# Substitutions in a Minibinder against a Bacterial CULT Domain

The target is a CULT domain-containing protein from *Labilithrix*, and the sequence below may be only one domain of it. The binder is a 72-residue, three-helix minibinder. Both structures and outcomes are computed, not measured: each effect is a comparison of interface scores between models from a structure predictor. Whether any design really binds is unknown.

Target sequence: MDARTPERPSSSEAESDTRASEEPWVRCADCSAEIAPVAAAISVNGAHLHEFVNPSAITFVVRCFAQAPGAVGVGERSTTWTWFPGFAWEIELCRRCAAHVGWSFHGVSVFYGLIRDRLV

Starting binder sequence: QNLKDELLRKQLKRIINAVINKRKGRRFVYDYSDKEIKEFYLKNKDEVAEMMKSQSIDPQLFFIFDELVERL

Predicted complex (target, then binder):
Amino acid sequence: MDARTPERPSSSEAESDTRASEEPWVRCADCSAEIAPVAAAISVNGAHLHEFVNPSAITFVVRCFAQAPGAVGVGERSTTWTWFPGFAWEIELCRRCAAHVGWSFHGVSVFYGLIRDRLV
Amino acid sequence: QNLKDELLRKQLKRIINAVINKRKGRRFVYDYSDKEIKEFYLKNKDEVAEMMKSQSIDPQLFFIFDELVERL
Repeated sequence: MDARTPERPSSSEAESDTRASEEPWVRCADCSAEIAPVAAAISVNGAHLHEFVNPSAITFVVRCFAQAPGAVGVGERSTTWTWFPGFAWEIELCRRCAAHVGWSFHGVSVFYGLIRDRLV
Repeated sequence: QNLKDELLRKQLKRIINAVINKRKGRRFVYDYSDKEIKEFYLKNKDEVAEMMKSQSIDPQLFFIFDELVERL
């Protein structure tokens, strides 16, 4: 109920990636550690970008990735208030500096929702 | 497990430093010991939670920190 899935097309903003064509990684904004390959970007429910509000009224703009080897899942998986029905979420921290970079989502497959303004 | 606990301690240290720096009006980073982390957390849980909210850190981490501190 509290989760909102944007209806935006998944590839509508390719311009934002052109000047980073030499950079194969999306990196932690705090420490520059490699978080996810640029090539691992995906669309989920028809959009790469999603805007969600959690139960504490915090808004997150999330980019979706098939893989995020630079992130480490912590805690336990939960379906409570999941933004993606059918998927249990788990908090993901940057493996180098422990910044909260997003969540992994575990269901029929596994994907990562990474917080846009915590990536560079 | 050891990597996860290391990262959780590191994240909690970042939050505690932010709380103390806000109180003192300074930008100083200390590498607090596990004992110091535990003592500060247990005495100042409301302030830690408020700092997490101000930094848009998922409040679910608060429950994970409770479990971590039990193990310190």

The target's site combines a strand surface with loops. Val72, Trp89, Ile91, Leu93 and Trp103 give it a largely hydrophobic, partly aromatic face. Around this lie the loop residues Arg95 to His100, the acidic Asp30 and the basic Arg118. In the starting model, the binder's first helix lies along Val72, Val74 and the Arg95–Ala99 loop, while its third helix and the loop before it cover Trp89, Ile91 and Trp103. The starting binder is the first reference, and a substitution set is carried forward only when it is predicted to improve on the reference.

## 1. Trial 1: serine in place of Gln11, glycine in place of Ser56

Gln11, on the first helix, packs against the target's Ala98. Ser56, in the loop before the third helix, hydrogen-bonds to the target's Arg118 through its backbone. With both substitutions installed, the binder is predicted to prove roughly equivalent, and the reference stays as it was. Ser11 keeps only slight contact with Leu93 and Ala98, and Gly56 only grazes Ile58, Phe60 and His100. Lys4 also loses its packing on Val74. Presumably little binding rests on the lost contacts, though the pair cannot show whether one change offsets the other.

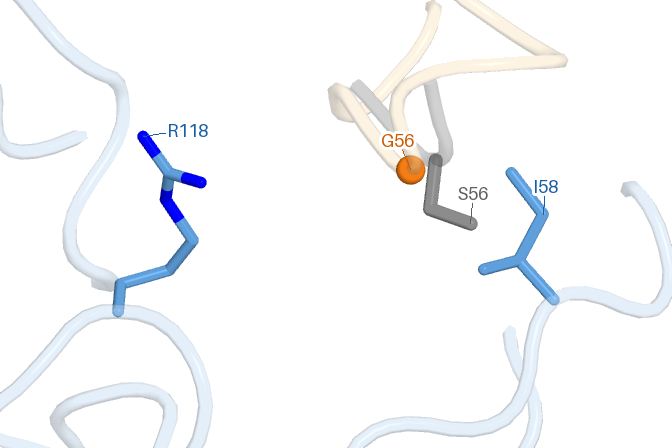
Close-up of glycine in place of Ser56, with the old side chain gray, the new one orange and the target's Ile58 and Arg118 blue. The close-ups each come from a single predicted structure, whose polar contacts are dashed; the discussion ignores those that don't recur across predictions.

## 2. Trial 2: isoleucine in place of Arg14, glutamate in place of Asp58

Arg14, on the first helix, forms a salt bridge with the target's Asp30 and packs on Ala99. Asp58, in the loop, packs on Ile91 and Trp103 and hydrogen-bonds to Trp103. The paired change seems to hurt predicted binding, so the reference stands. Ile14 has only a faint contact with Cys97, and Glu58 keeps Ile91 but loses Trp103. Isoleucine has no charge to offer Asp30, which probably contributes, but the trial does not separate the two substitutions.

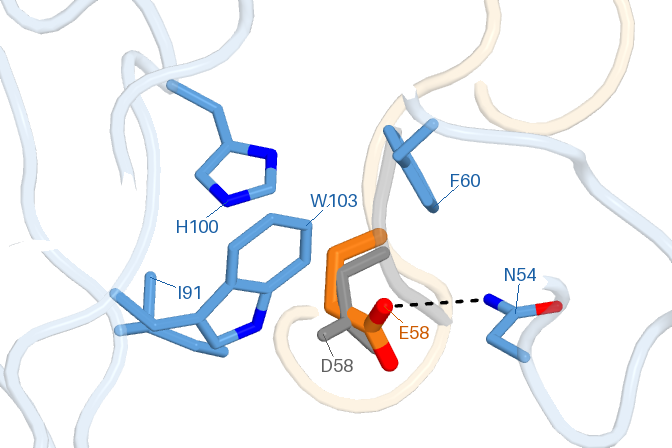
Close-up of glutamate in place of Asp58, with the target's Asn54, Phe60, Ile91, His100 and Trp103.

## 3. Trial 3: asparagine in place of Asp58

Here Asp58, with its packing on Ile91 and Trp103 and its hydrogen bond to Trp103, is changed alone. Once evaluated, the asparagine binder is predicted to bind more weakly than the reference, which is retained. The whole pose shifts. The Asn58 side chain now hydrogen-bonds to the backbone of the target's Glu76 and packs on Trp89. On the first helix, Lys4 moves from Val74 to Val72, Gln11 moves from Ala98 to Leu93, Lys10 loses Cys97, and Arg14 comes near the like-charged Arg118. Asparagine is close to aspartate in size but lacks its charge, so the charge probably helps to hold the original arrangement.

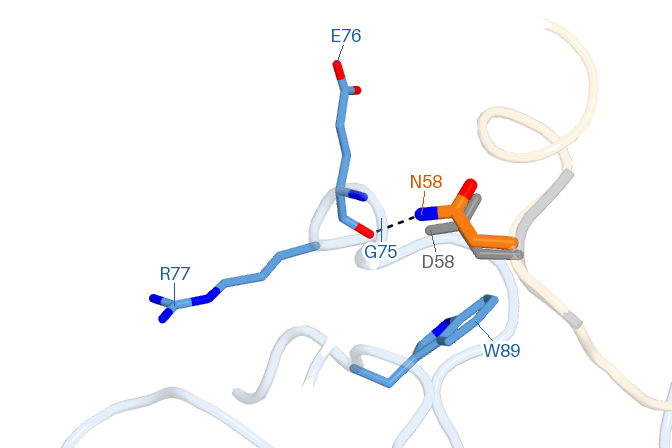
Close-up of asparagine in place of Asp58, the old binder laid onto the new pose, with the target's Gly75, Glu76, Arg77 and Trp89.

## 4. Trial 4: methionine in place of Lys4

Lys4, near the start of the first helix, packs on the target's Val74. If methionine is introduced here, the expected verdict is impairment, and the reference is unchanged. Met4 still packs on Val74, so the contacts do not explain the loss. What disappears is a positive charge, which may matter on a surface that includes the acidic Glu90.

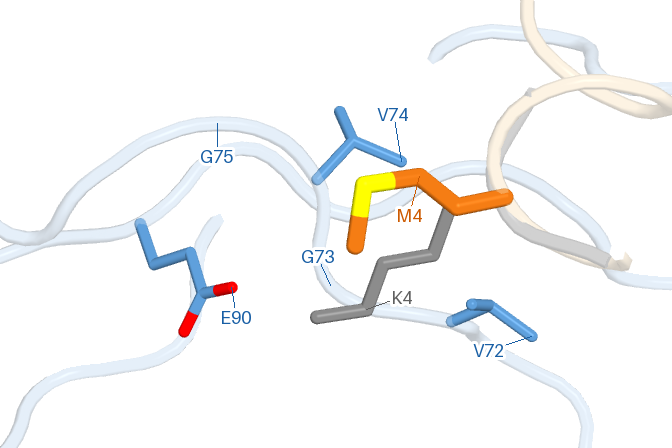
Close-up of methionine in place of Lys4, with the target's Val72, Gly73, Val74, Gly75 and Glu90.

## 5. Trial 5: leucine in place of Gln60

Gln60, on the third helix, packs on the target's Trp89 and Ile91. Measured against the reference, the leucine substitution is predicted to fall far short, and the reference stands. The model finds no binding pose it can trust, so there are no new contacts to interpret. The result is surprising beside so hydrophobic a patch, and it suggests that a greasy side chain is not enough at this position.

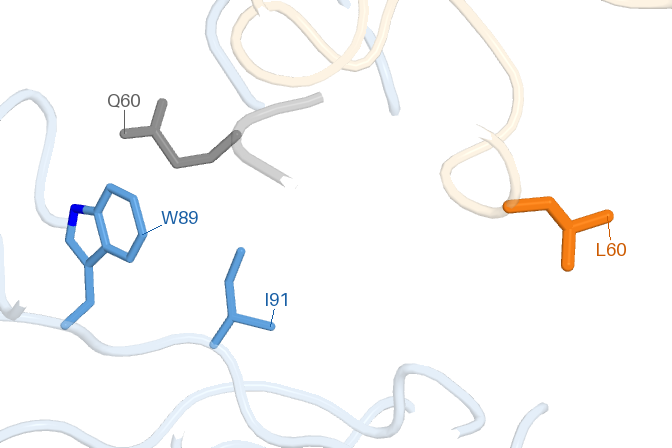
Close-up of leucine in place of Gln60, the variant laid onto the earlier design's pose, with the target's Trp89 and Ile91.

## 6. Trial 6: histidine in place of Leu3

Leu3, at the start of the first helix, makes only marginal contact with the target's Val72. With histidine installed, the binder is predicted to prove inferior, and the reference is kept. His3 does pack on Val72, and the Lys4 side chain gains a hydrogen bond to the backbone of Gly73 while giving up Val74. The added contacts evidently do not compensate. Histidine's polarity is probably a poorer match than leucine for a valine surface.

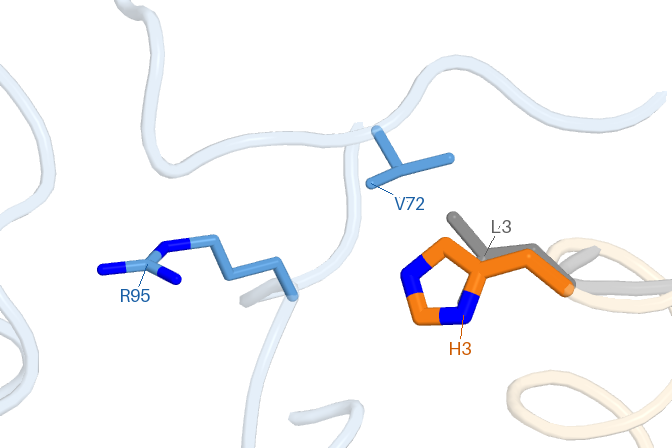
Close-up of histidine in place of Leu3, with the target's Val72 and Arg95.

## 7. Trial 7: alanine in place of Gln60

Position 60 returns, with Gln60 still packing on the target's Trp89 and Ile91. The change to alanine seems to help: predicted binding improves, and this binder becomes the reference. Ala60 packs on Trp89 alone, so the gain comes with fewer contacts at the position. Since the larger leucine fails here, compactness is the likelier advantage, rather than nonpolar character alone.

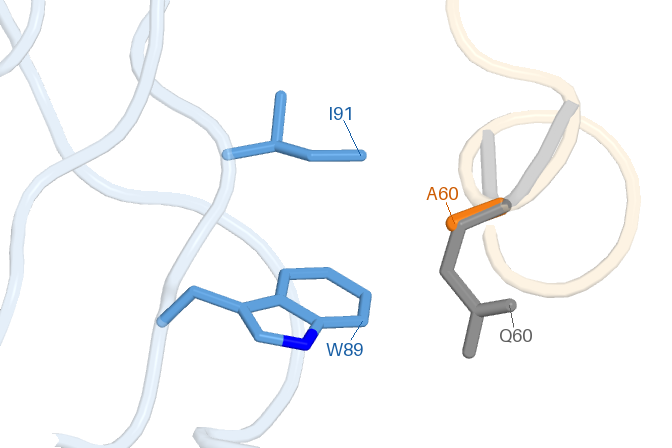
Close-up of alanine in place of Gln60, with the target's Trp89 and Ile91.

## 8. Trial 8: aspartate in place of Leu61

Leu61, beside Ala60 on the third helix, packs on the target's Ile91. Once evaluated, the aspartate binder is predicted to bind far more weakly than the reference, which remains. Asp61 makes only weak contact with Trp89 and Ile91. Nearby, Asp58 loses Ile91 and Trp103 and gains a hydrogen bond to Asn54. A negative charge is probably costly against this hydrophobic surface.

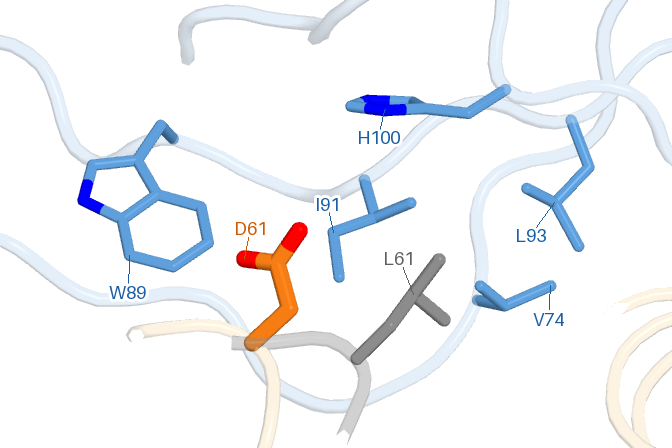
Close-up of aspartate in place of Leu61, with the target's Val74, Trp89, Ile91, Leu93 and His100.

## 9. Trial 9: tryptophan in place of Asp58

Asp58 again packs on the target's Ile91 and Trp103 and hydrogen-bonds to Trp103. If tryptophan is introduced, the expected verdict is severe impairment, and the reference is unchanged. Trp58 packs widely, on Asn54, Trp83, Ile91 and Trp103, but the hydrogen bond is gone and Ile64 loses Val74. Extra aromatic contact apparently does not replace a small, charged side chain.

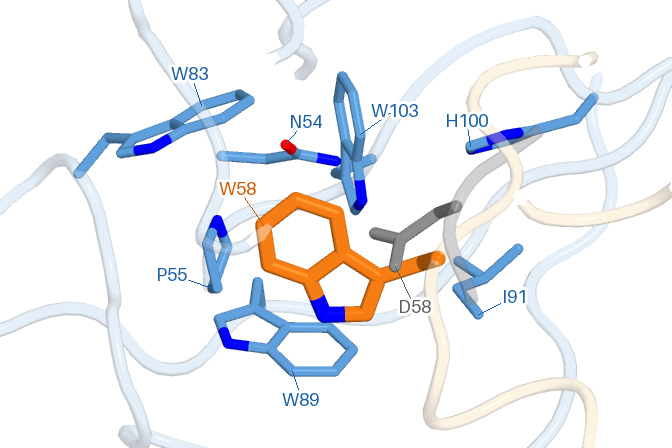
Close-up of tryptophan in place of Asp58, with the target's Asn54, Pro55, Trp83, Trp89, Ile91, His100 and Trp103.

## 10. Trial 10: lysine in place of Ser56

Ser56 contributes a hydrogen bond from its backbone to the target's Arg118, while its side chain has no notable contact in the model. Measured against the reference, the lysine substitution is predicted to outperform it, and so takes its place. Lys56 keeps the backbone hydrogen bond and also packs on Ile58. The longer side chain probably helps by reaching this hydrophobic neighbour.

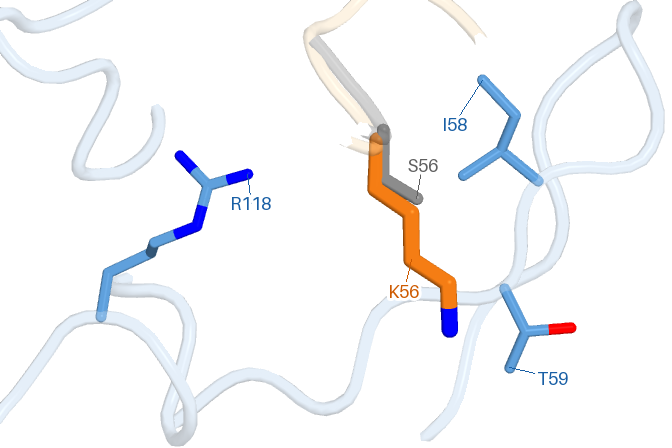
Close-up of lysine in place of Ser56, with the target's Ile58, Thr59 and Arg118.

## 11. Trial 11: aspartate in place of Ile64

Ile64, on the third helix, packs on the target's Val74 and Gly75. With aspartate installed, the binder is predicted to prove far inferior, and the reference stays. Asp64 retains only a trace of contact with Gly75. Replacing a hydrophobic side chain with a charged one probably forfeits the packing on Val74.

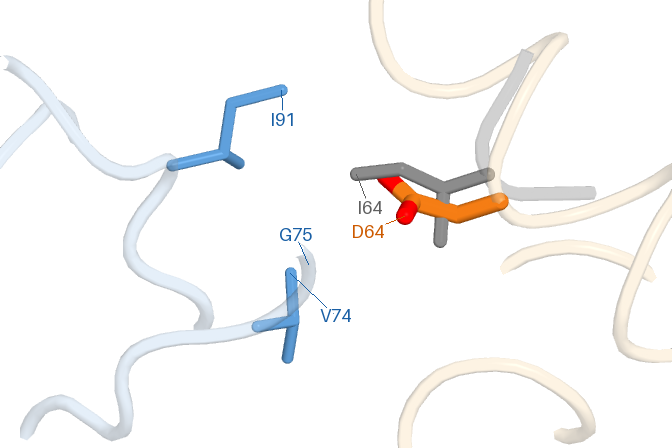
Close-up of aspartate in place of Ile64, with the target's Val74, Gly75 and Ile91.

## 12. Trial 12: lysine in place of Gln55, aspartate in place of Ile64

The same Ile64 change is now joined by one at Gln55, on the second helix, whose backbone hydrogen-bonds to the target's Arg118. The pair seems to hurt predicted binding, though less severely than aspartate at position 64 alone, and the reference stands. Lys55 barely meets Arg118. Asp64 lies loosely near Val74, Gly75, Glu76 and Ile91, and the Gln11 side chain gains a hydrogen bond to the backbone of Ala98. Lysine at position 55 may soften the damage, but it has not been tried alone.

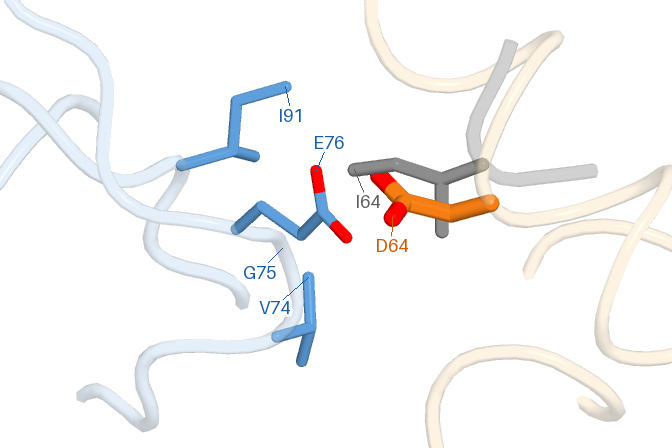
Close-up of aspartate in place of Ile64, with the target's Val74, Gly75, Glu76 and Ile91.

## 13. Trial 13: lysine in place of Glu67

Glu67, further along the third helix, has no steady contact with the target. Once evaluated, the lysine binder is predicted to bind about as strongly as the reference, which is kept. Lys67 makes no steady contact either. Elsewhere, the Asp58 backbone loses a hydrogen bond to His100, and Ile64 loses Val74. Reversing a charge away from the interface probably matters little.

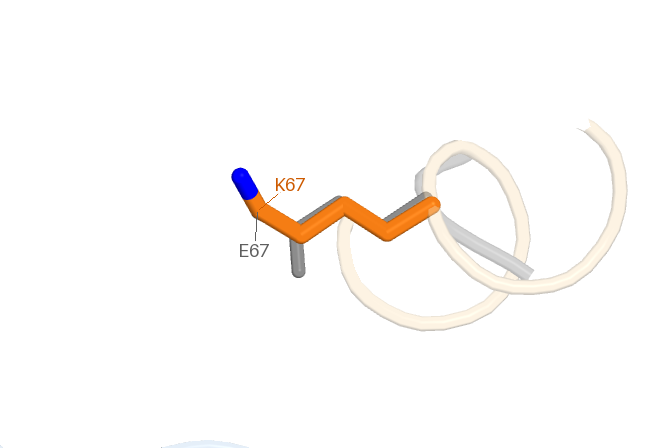
Close-up of lysine in place of Glu67, with no target residue close enough to be drawn.

## 14. Trial 14: asparagine in place of Ala60, tryptophan in place of Leu61

Ala60 packs on the target's Trp89, and neighbouring Leu61 packs on Ile91. If both substitutions are introduced, the expected verdict is severe impairment, and the reference remains. No trustworthy pose emerges, so no contacts can be read for either new residue. Both side chains are larger than those they replace, and crowding is a plausible cause, but the blame cannot be divided.

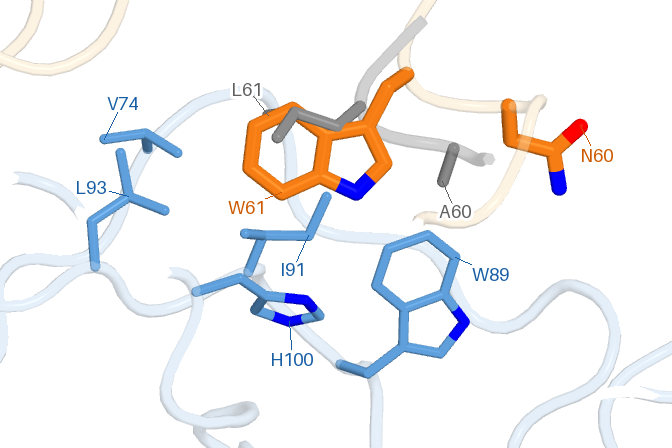
Close-up of tryptophan in place of Leu61 and asparagine in place of Ala60, with the target's Val74, Trp89, Ile91, Leu93 and His100.

## 15. Trial 15: methionine in place of Leu7

Leu7, on the first helix, packs on the target's Val72, Arg95 and Ala98. Measured against the reference, the methionine substitution is predicted to underperform by a wide margin, and the reference stands. Met7 packs on the same three residues. Lys4 even gains packing on Gly73 and a salt bridge with Glu90, while Ile64 loses Val74. These contacts do not account for so large a drop.

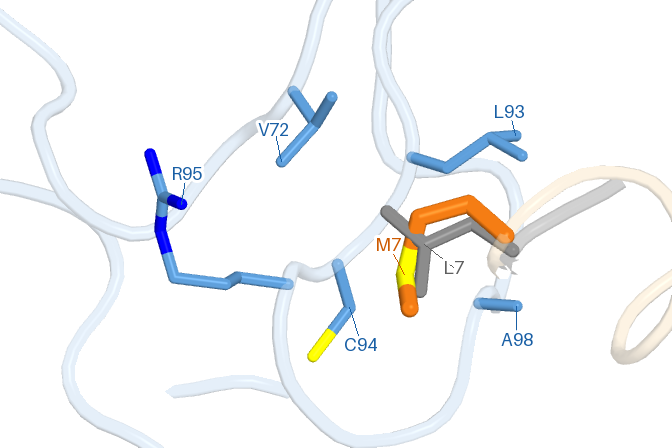
Close-up of methionine in place of Leu7, with the target's Val72, Leu93, Cys94, Arg95 and Ala98.

## 16. Trial 16: serine in place of Asp58

In the current reference, Asp58 packs on the target's Ile91 and Trp103, hydrogen-bonds to Trp103, and makes a backbone hydrogen bond to His100. With serine installed, the binder is predicted to prove inferior, and the reference is unchanged. Ser58 has only slight contact with Ile91, His100 and Trp103. Serine is small and polar but uncharged, and it probably cannot replace what the acid supplies.

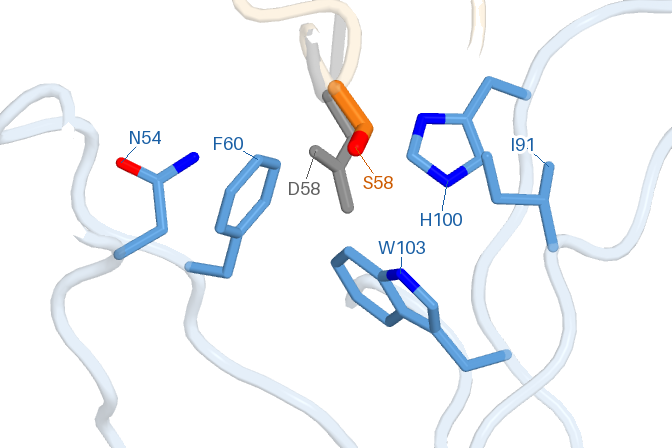
Close-up of serine in place of Asp58, with the target's Asn54, Phe60, Ile91, His100 and Trp103.

## 17. Trial 17: serine in place of Gln11, phenylalanine in place of Leu68

Gln11 packs on the target's Ala98, whereas Leu68, late in the third helix, has no steady target contact. The paired change seems to help: predicted binding improves, and this binder becomes the reference. Ser11 touches Leu93 and Ala98 only lightly, and Phe68 still has no steady target contact. The gains lie elsewhere, with Ile57 packing on His100 and both Ala60 and Ile64 on Ile91, while Leu61 leaves Ile91. The third helix may have resettled, but neither substitution can be credited alone.

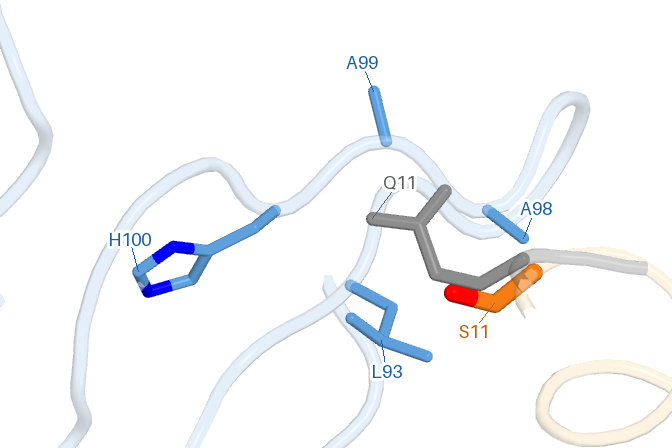
Close-up of serine in place of Gln11, with the target's Leu93, Ala98, Ala99 and His100.

## The final design

The overall best is the binder from Trial 17. It carries serine at 11, lysine at 56, alanine at 60 and phenylalanine at 68, and is predicted to be far better than the starting binder, with a confidently modelled interface.

Final binder sequence: QNLKDELLRKSLKRIINAVINKRKGRRFVYDYSDKEIKEFYLKNKDEVAEMMKSQKIDPALFFIFDEFVERL

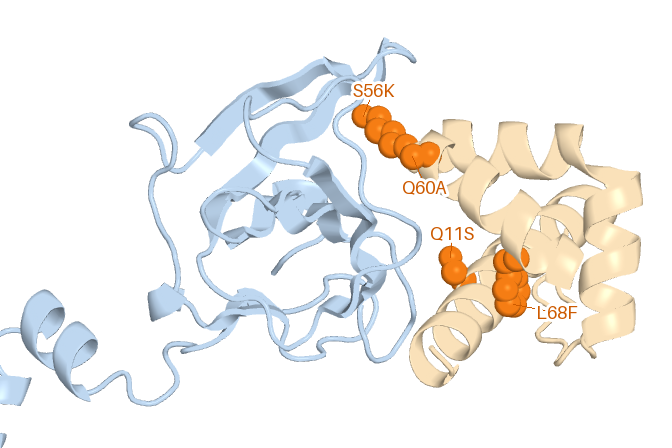
The whole final complex, target pale blue and binder pale orange, with the side chains that differ from the start as orange spheres.

## What this target wants from a binder

The predictions favor a first helix that keeps leucine at positions 3 and 7, against the target's Val72 and its neighbours, and lysine at position 4. Even substitutions that preserve the modelled contacts there are expected to cost binding. Arg14 pairs with Asp30 in the final model and is worth keeping, although its only replacement was tested alongside another change.

Position 58 calls for aspartate. Asparagine, serine and tryptophan are each predicted to be worse, as is glutamate in a paired trial. The need appears to be for a compact acid beside Trp103, not simply for more contact.

On the third helix, position 60 favors alanine over glutamine, and leucine there should be avoided. Positions 61 and 64 should stay hydrophobic, since aspartate alone at either is predicted to be very damaging. At position 56, a long side chain such as lysine, able to reach Ile58, is favored.

Serine at position 11 is tolerated in both pairs tested, and phenylalanine at 68 belongs to a favorable pair, but their separate effects remain open. The broader lesson is that counting contacts is a poor guide here: the predictions reward side chains whose size and charge suit their particular neighbours.